# Nanobody mutations against Burkholderia ubonensis glutamyl-tRNA amidotransferase

Target sequence: MTTLIERIRQDALAARKARETEKGTFLITLLAEAAKVGKDDGNRESTDAEVTAVIKKFIKNTDETLRALGDKAPESRARLEAELAILQAYLPRQATEDEVRASVARYVAELLERNPKQMGVVMGKLNAEFDGNFDKGLASKLVKEALAG

Starting nanobody, numbered sequentially along the chain: QVQLQESGGGLVQPGGSLRLSCAASGRISDSDAMGWFRQAPGKGREFVASIIESIGLIDYTDSVKGRFTISRDNAKNTMYLQMNNLKPEDTATYYCARDGKRNYNFRDGYDLHWGQGTQVTVSS

Computed backbone of the complex, before any changes:
């Protein structure tokens, strides 16, 4: 089975061969940060979980930069949007807001009684269904609202 | 300024082997891209192989895959190119090169620090 970091290495080499210079440079930058985690912790290979965490940090920083730019610097915006798409392709699909709402409604309807102590039960079911790939803040808010009323 | 010095070139018959060395005068980070280019008479320099050890990225031009192996010995500040099954088409001056910017453009040879070159001749 190919590790996540090895997938990124292969994609960087492919970008180089295809003369996709911006993509290749970006992937090498990502590799430097991803590899550093394991190297700094006993000179080992970074795990898929650690590489995923680095990718999520890159996504967060990219989103913040795009928000600050607004409509300014359209070439920089286009580059950042392309980088964001590259990063997202490495992550498991995230549940949409609509999917989370539907599952919350279903799990709350399955409860024998609705009370705030059931928050953990519903959140646990969401986590099992989506393998942790959902907006936990949104889900928490939706579950709280559904349990109250 | 770190200086690069190649050695290990020579005359060899087709099918033979050589190991080129690139000794650096000082420490080179394992995050720096290092590699080999070659230049046949009347042609431009062409990419042969590169390594960025810290991220495990090793790259070869297609014509040398499976025959050449790039490696580094960081304790000796030396990079190597093991060349097996040599062909007349491999005849060239071989240059080692370094890029401290982690520059993706290593294959293009832009803004690299070069060694002096060592001659490899593959002839009957």
């Amino acid at each position: 089975m190919t590790t996540l970091i090895e997938r990124i290495r292969q994609d960087a080499l492919a970008a180089r061969k295809a003369r996709e210079t911006e993509k290749g440079t970006f992937l090498i930058t990502l590799l430097a940060e991803a590899a550093k985690v394991g190297k700094d912790d006993g000179n080992r290979e970074s795990t898929d979980a650690e590489v995923t965490a680095v990718i999520k940090k890159f996504i967060k920083n990219t989103d913040e930069t795009l928000r600050a730019l607004g409509d300014k610097a359209p070439e920089s915006r286009a580059r950042l949007e392309a980088e964001l798409a590259i990063l997202q392709a490495y992550l498991p699909r995230q549940a949409t807001e609509d999917e989370v709402r539907a599952s919350v409604a279903r799990y709350v309807a399955e409860l024998l009684e609705r009370n705030p102590k059931q928050m953990g039960v519903v959140m646990g079911k969401l986590n099992a269904e989506f393998d942790g790939n959902f907006d936990k803040g949104l889900a928490s808010k939706l579950v709280k609202e559904a349990l109250a009323g | 300024q770190v200086q690069l010095q190649e050695s290990g070139g020579g005359l060899v018959q087709p099918g033979g082997s050589l190991r080129l060395s690139c000794a650096a005068s000082g420490r080179i980070s394992d995050s720096d891209a290092m590699g080999w280019f070659r230049q046949a008479p009347g042609k431009g320099r062409e990419f042969v192989a590169s390594i960025i050890e810290s991220i495990g990225l090793i790259d070869y031009t297609d014509s040398v895959k499976g025959r050449f192996t790039i490696s580094r010995d960081n304790a000796k500040n030396t990079m190597y190119l093991q060349m097996n099954n040599l062909k007349p088409e491999d005849t060239a001056t071989y240059y080692c090169a370094r890029d401290g910017k982690r520059n993706y453009n290593f294959r293009d040879g832009y803004d690299l620090h070069w060694g002096q070159g060592t001659q490899v001749t593959v002839s009957s």

All structures and binding effects described here were computed, not measured.

## D111G

D111G, in the binder's CDR3, was predicted to weaken affinity sharply. D111 had made no consistent contact with the target, yet with glycine there the model could not place the binder reliably. The contacts did not explain this, though glycine's flexibility may have unsettled the loop. The starting design remained the parent, the best design so far.

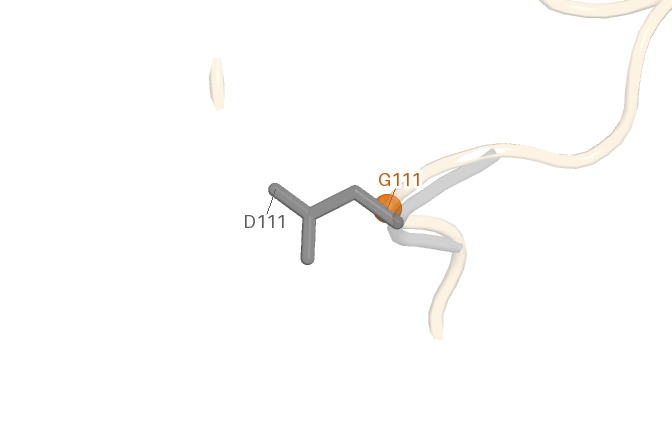
Binder mutation D111G laid onto the parent's pose, with the old side chain in gray and the new in orange; target residues, blue in these close-ups, are too distant to appear. Each close-up shows one of several predicted models, with close polar atoms joined by dashes; a bond that most other predictions lack is treated as absent in the text.

## S54E

With S54E in CDR2, the candidate was likely a much poorer binder than the parent. The serine had only grazed target A35 and K39. A glutamate near a lysine might have formed a salt bridge, but no dependable binding mode emerged, so the nearby opposite charge was apparently not enough. The mutation was dropped.

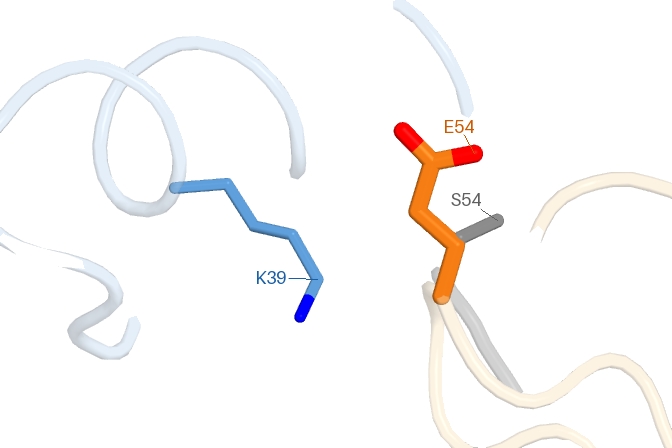
Binder mutation S54E laid onto the parent's pose, with target K39.

## I55Y

Versus the parent, the I55Y candidate was probably the weaker binder by a wide margin. I55, in CDR2, had rested against the helical target residues I28, L31 and A32 while its backbone hydrogen-bonded to target R9. The tyrosine version had no reliable placement. Its long, rigid ring and polar tip plausibly fitted this aliphatic patch badly, and isoleucine stayed.

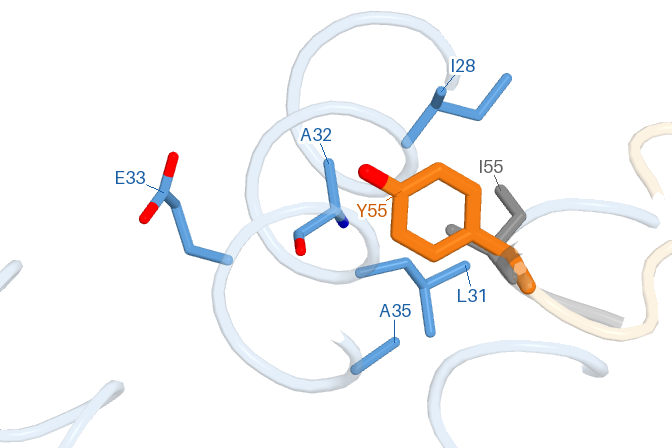
Binder mutation I55Y laid onto the parent's pose, with target I28, L31, A32, E33 and A35.

## G56R

G56R, also in CDR2, improved predicted affinity. The glycine had only brushed target R9. Arginine reached a target loop, forming a salt bridge with E45 and a hydrogen bond to the backbone of N43. These gains seemed to outweigh both the positive charge now close to target R9 and the loss of binder Y104's contact with target T21 and hydrogen bond to the target's R16 backbone. This candidate became the parent.

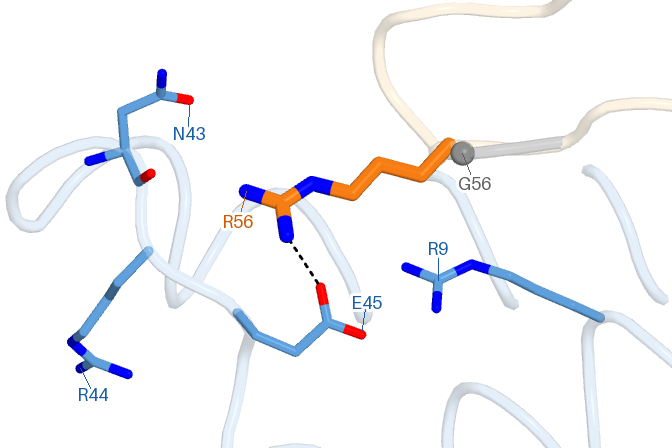
Binder mutation G56R with target R9, N43, R44 and E45.

## I52G

The I52G candidate was likely a far poorer binder than the parent and was discarded. I52, in CDR2, had no lasting contact with the target, but removing its side chain left the binder's position uncertain. The isoleucine may have supported the loop that presented binder residues 55 to 57.

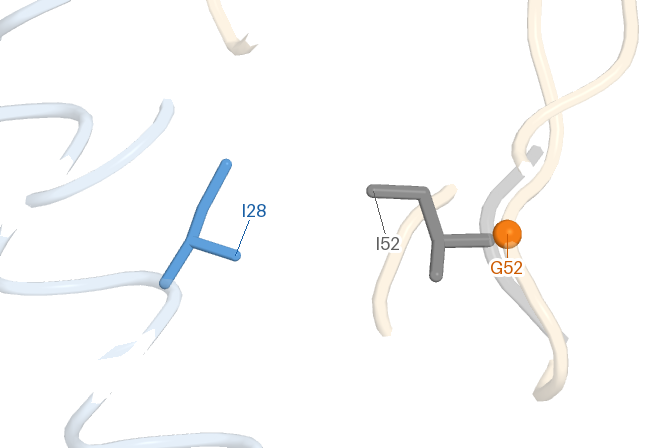
Binder mutation I52G laid onto the parent's pose, with target I28.

## S54I

Against the parent, S54I probably gave an equally good binder. Where serine had skimmed target A35 and K39, isoleucine lay against target L31 and A32 and hydrogen-bonded through its backbone to target R9.

The binder shifted as a result. Its I55 left target L31 and A32 for R9, L13 and R16, and its R56 lost the hydrogen bond to target N43. The new isoleucine had essentially taken over its neighbor's role, which may explain the lack of a net gain. The parent was retained.

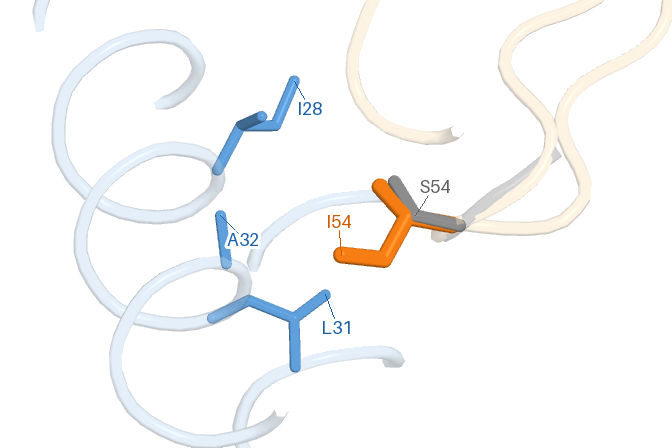
Binder mutation S54I with target I28, L31 and A32, the parent being laid onto the new pose.

## I52L and Y104W

Together, I52L and Y104W left predicted affinity about where it was. Leucine 52, like isoleucine, made no regular target contact. In CDR3, tryptophan kept the tyrosine's backbone hydrogen bond to target R16 and exchanged its contact with target I28 for a broad surface across A15, R16, E20, T21, G24 and T25. Binder L57 also lost touch with target I28.

The wider footprint thus brought no evident benefit, although the two mutations could have offset each other. Neither was carried forward.

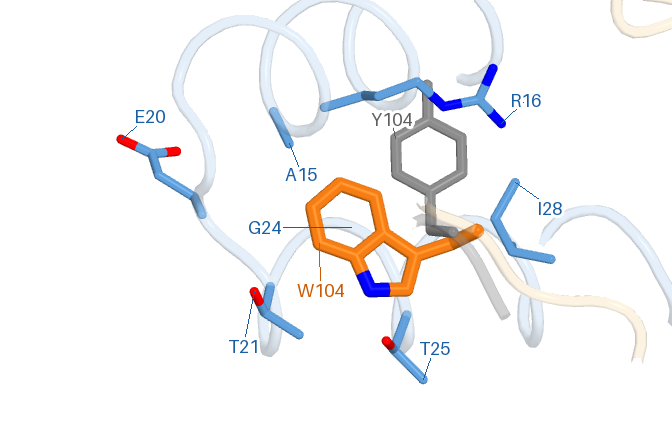
Binder mutation Y104W with target A15, R16, E20, T21, G24, T25 and I28.

## R56N and L57S

R56N with L57S in CDR2 likely made a much poorer binder than the parent. R56 had bonded to target N43 and E45, and L57 had nestled against target R9, L13 and I28. Asparagine lacked the charge and reach of arginine, and serine lacked leucine's hydrophobic bulk. The model found no convincing complex, and the share due to each mutation could not be separated. Both were rejected.

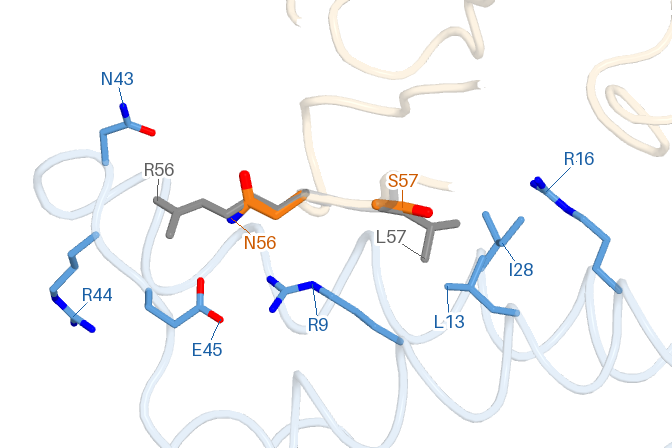
Binder mutations R56N and L57S laid onto the parent's pose, with target R9, L13, R16, I28, N43, R44 and E45.

## I55V

Compared with the parent, the I55V candidate was probably the weaker binder. Valine preserved the backbone hydrogen bond to target R9 and the packing against target L31 and A32, but neighboring binder R56 lost its hydrogen bond to target N43. Taken with I55Y, this suggested a closely fitted site, with valine a little too small and tyrosine too large. I55 was kept.

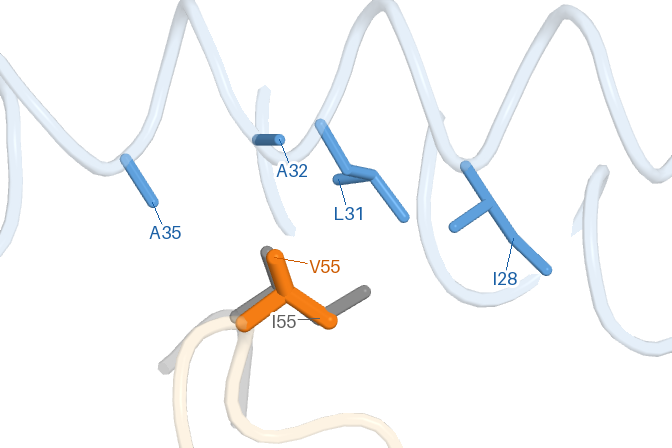
Binder mutation I55V with target I28, L31, A32 and A35.

## I52F

I52F was predicted to reduce affinity greatly and was not kept. The isoleucine had no persistent target contact to lose, yet the phenylalanine candidate could not be placed with confidence. Glycine had fared similarly, while leucine had been tolerated alongside Y104W. The position therefore appeared to need a medium-sized aliphatic side chain, perhaps to maintain the binder's own shape.

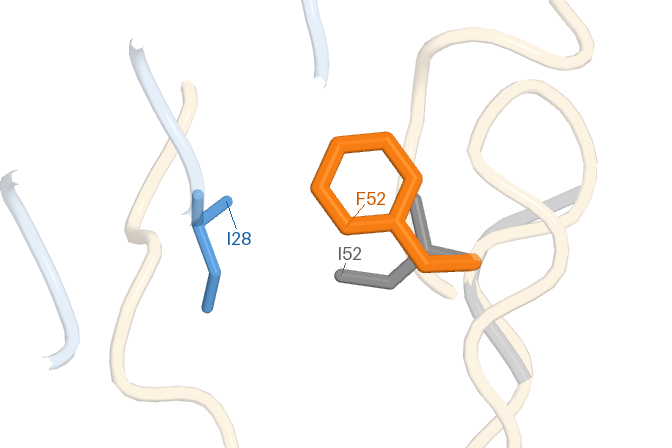
Binder mutation I52F with target I28.

## D59G

With D59G in CDR2, the candidate was likely a far poorer binder than the parent. The aspartate had lain against target L13 and formed a salt bridge with target R16. Glycine could do neither, which may be why no well-defined complex was found. D59 stayed.

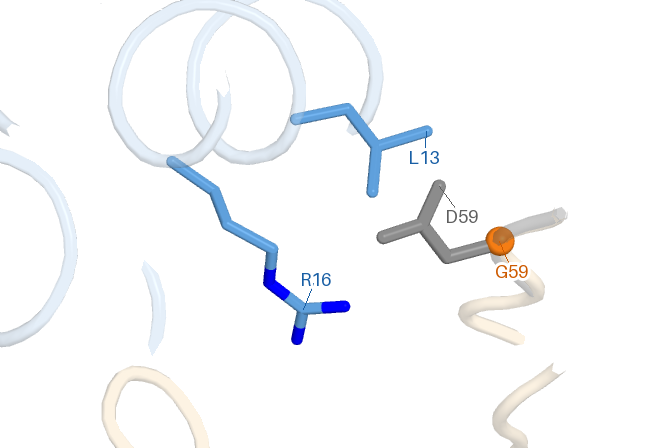
Binder mutation D59G laid onto the parent's pose, with target L13 and R16.

## G100R and R102P

Versus the parent, the candidate with G100R and R102P was probably the stronger binder. Neither CDR3 position held a steady target contact before or after, so the contacts offered no explanation. Replacing a glycine and adding a proline both restrict a backbone, and may have steadied the loop, but neither mutation was tried alone. The pair joined G56R in the new parent.

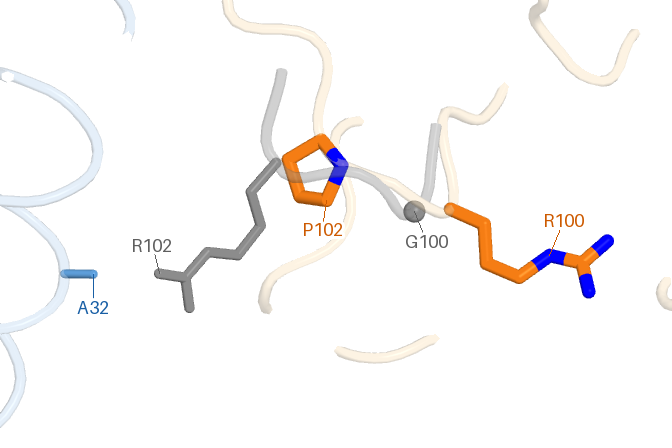
Binder mutations G100R and R102P with target A32.

## N103E

N103E, in CDR3, raised predicted affinity. The asparagine had made only glancing contact with target R16. Glutamate settled against target T25 and I28, and its backbone hydrogen-bonded to target R16 and T25. Binder P102 gained a backbone hydrogen bond to target R16, and binder I55 regained contact with target I28 as L57 lost it.

The glutamate formed no salt bridge, so the benefit seemed to come from better seating of the loop. This candidate became the parent.

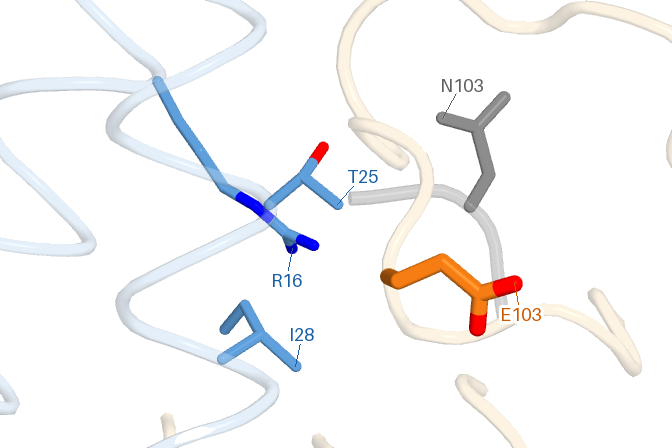
Binder mutation N103E with target R16, T25 and I28, the parent being laid onto the new pose.

## S54N

S54N likely gave a poorer binder than the parent and was set aside. By this stage the serine packed against target K39, whereas asparagine only grazed target A35 and K39. Larger side chains here had now been disfavored when polar and accommodated by a shift when hydrophobic, suggesting that serine's small size suited the existing arrangement.

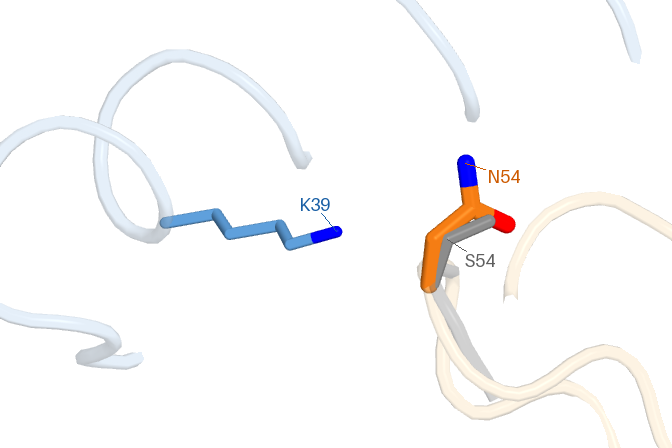
Binder mutation S54N with target K39.

## D30G and D59N

Relative to the parent, the candidate with D30G and D59N was probably much the weaker binder. D30, in CDR1, had formed a salt bridge with target K39. D59 still touched target L13, though it no longer bridged to target R16. The candidate had no trustworthy placement. Removing negative charges opposite a basic surface was a plausible cause, but neither mutation could be singled out, and both were dropped.

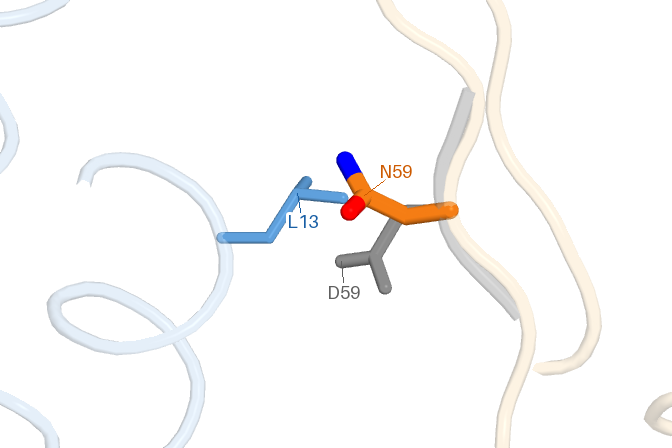
Binder mutation D59N laid onto the parent's pose, with target L13.

## Final design

The best design overall carried G56R, G100R, R102P and N103E. It was predicted to bind far better than the starting nanobody, with a confidently modelled interface.

Final sequence: QVQLQESGGGLVQPGGSLRLSCAASGRISDSDAMGWFRQAPGKGREFVASIIESIRLIDYTDSVKGRFTISRDNAKNTMYLQMNNLKPEDTATYYCARDRKPEYNFRDGYDLHWGQGTQVTVSS

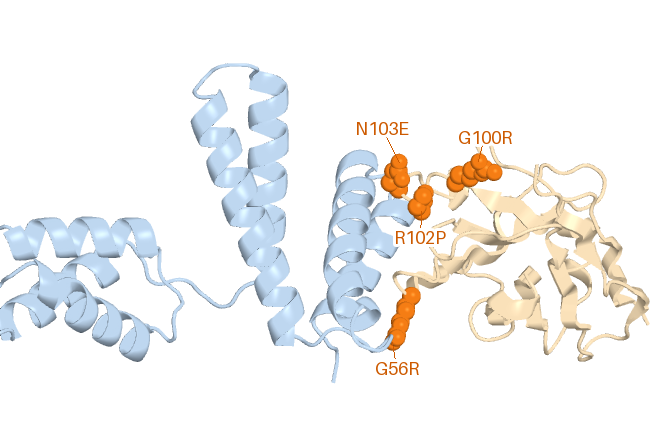
The whole final complex, with the target in pale blue, the binder in pale orange and the side chains that differ from the start as orange spheres.

## What the target wants from a binder

The predictions favored an aliphatic core in CDR2, with binder I55 on target I28, L31, A32 and A35, and binder L57 against target R9 and L13. Between them, a long, positive side chain at binder position 56 reached target N43 and E45.

In CDR3, they favored a loop that offered target R16 the backbone of binder P102, E103 and Y104, with E103 resting on target T25 and I28 and binder N105 bonding to the target's R16 backbone. Around these, the best model paired binder aspartates with basic target residues: D30 with K39, framework D62 with K17, and D108 with R19. Only D30 among them was mutated, and never alone.

The predictions argued against tyrosine or valine at binder position 55, larger polar residues at 54, shortening 56 and 57 together, and replacing D59. They also favored keeping a medium aliphatic residue at 52 and avoiding glycine at 111, although neither position steadily touched the target.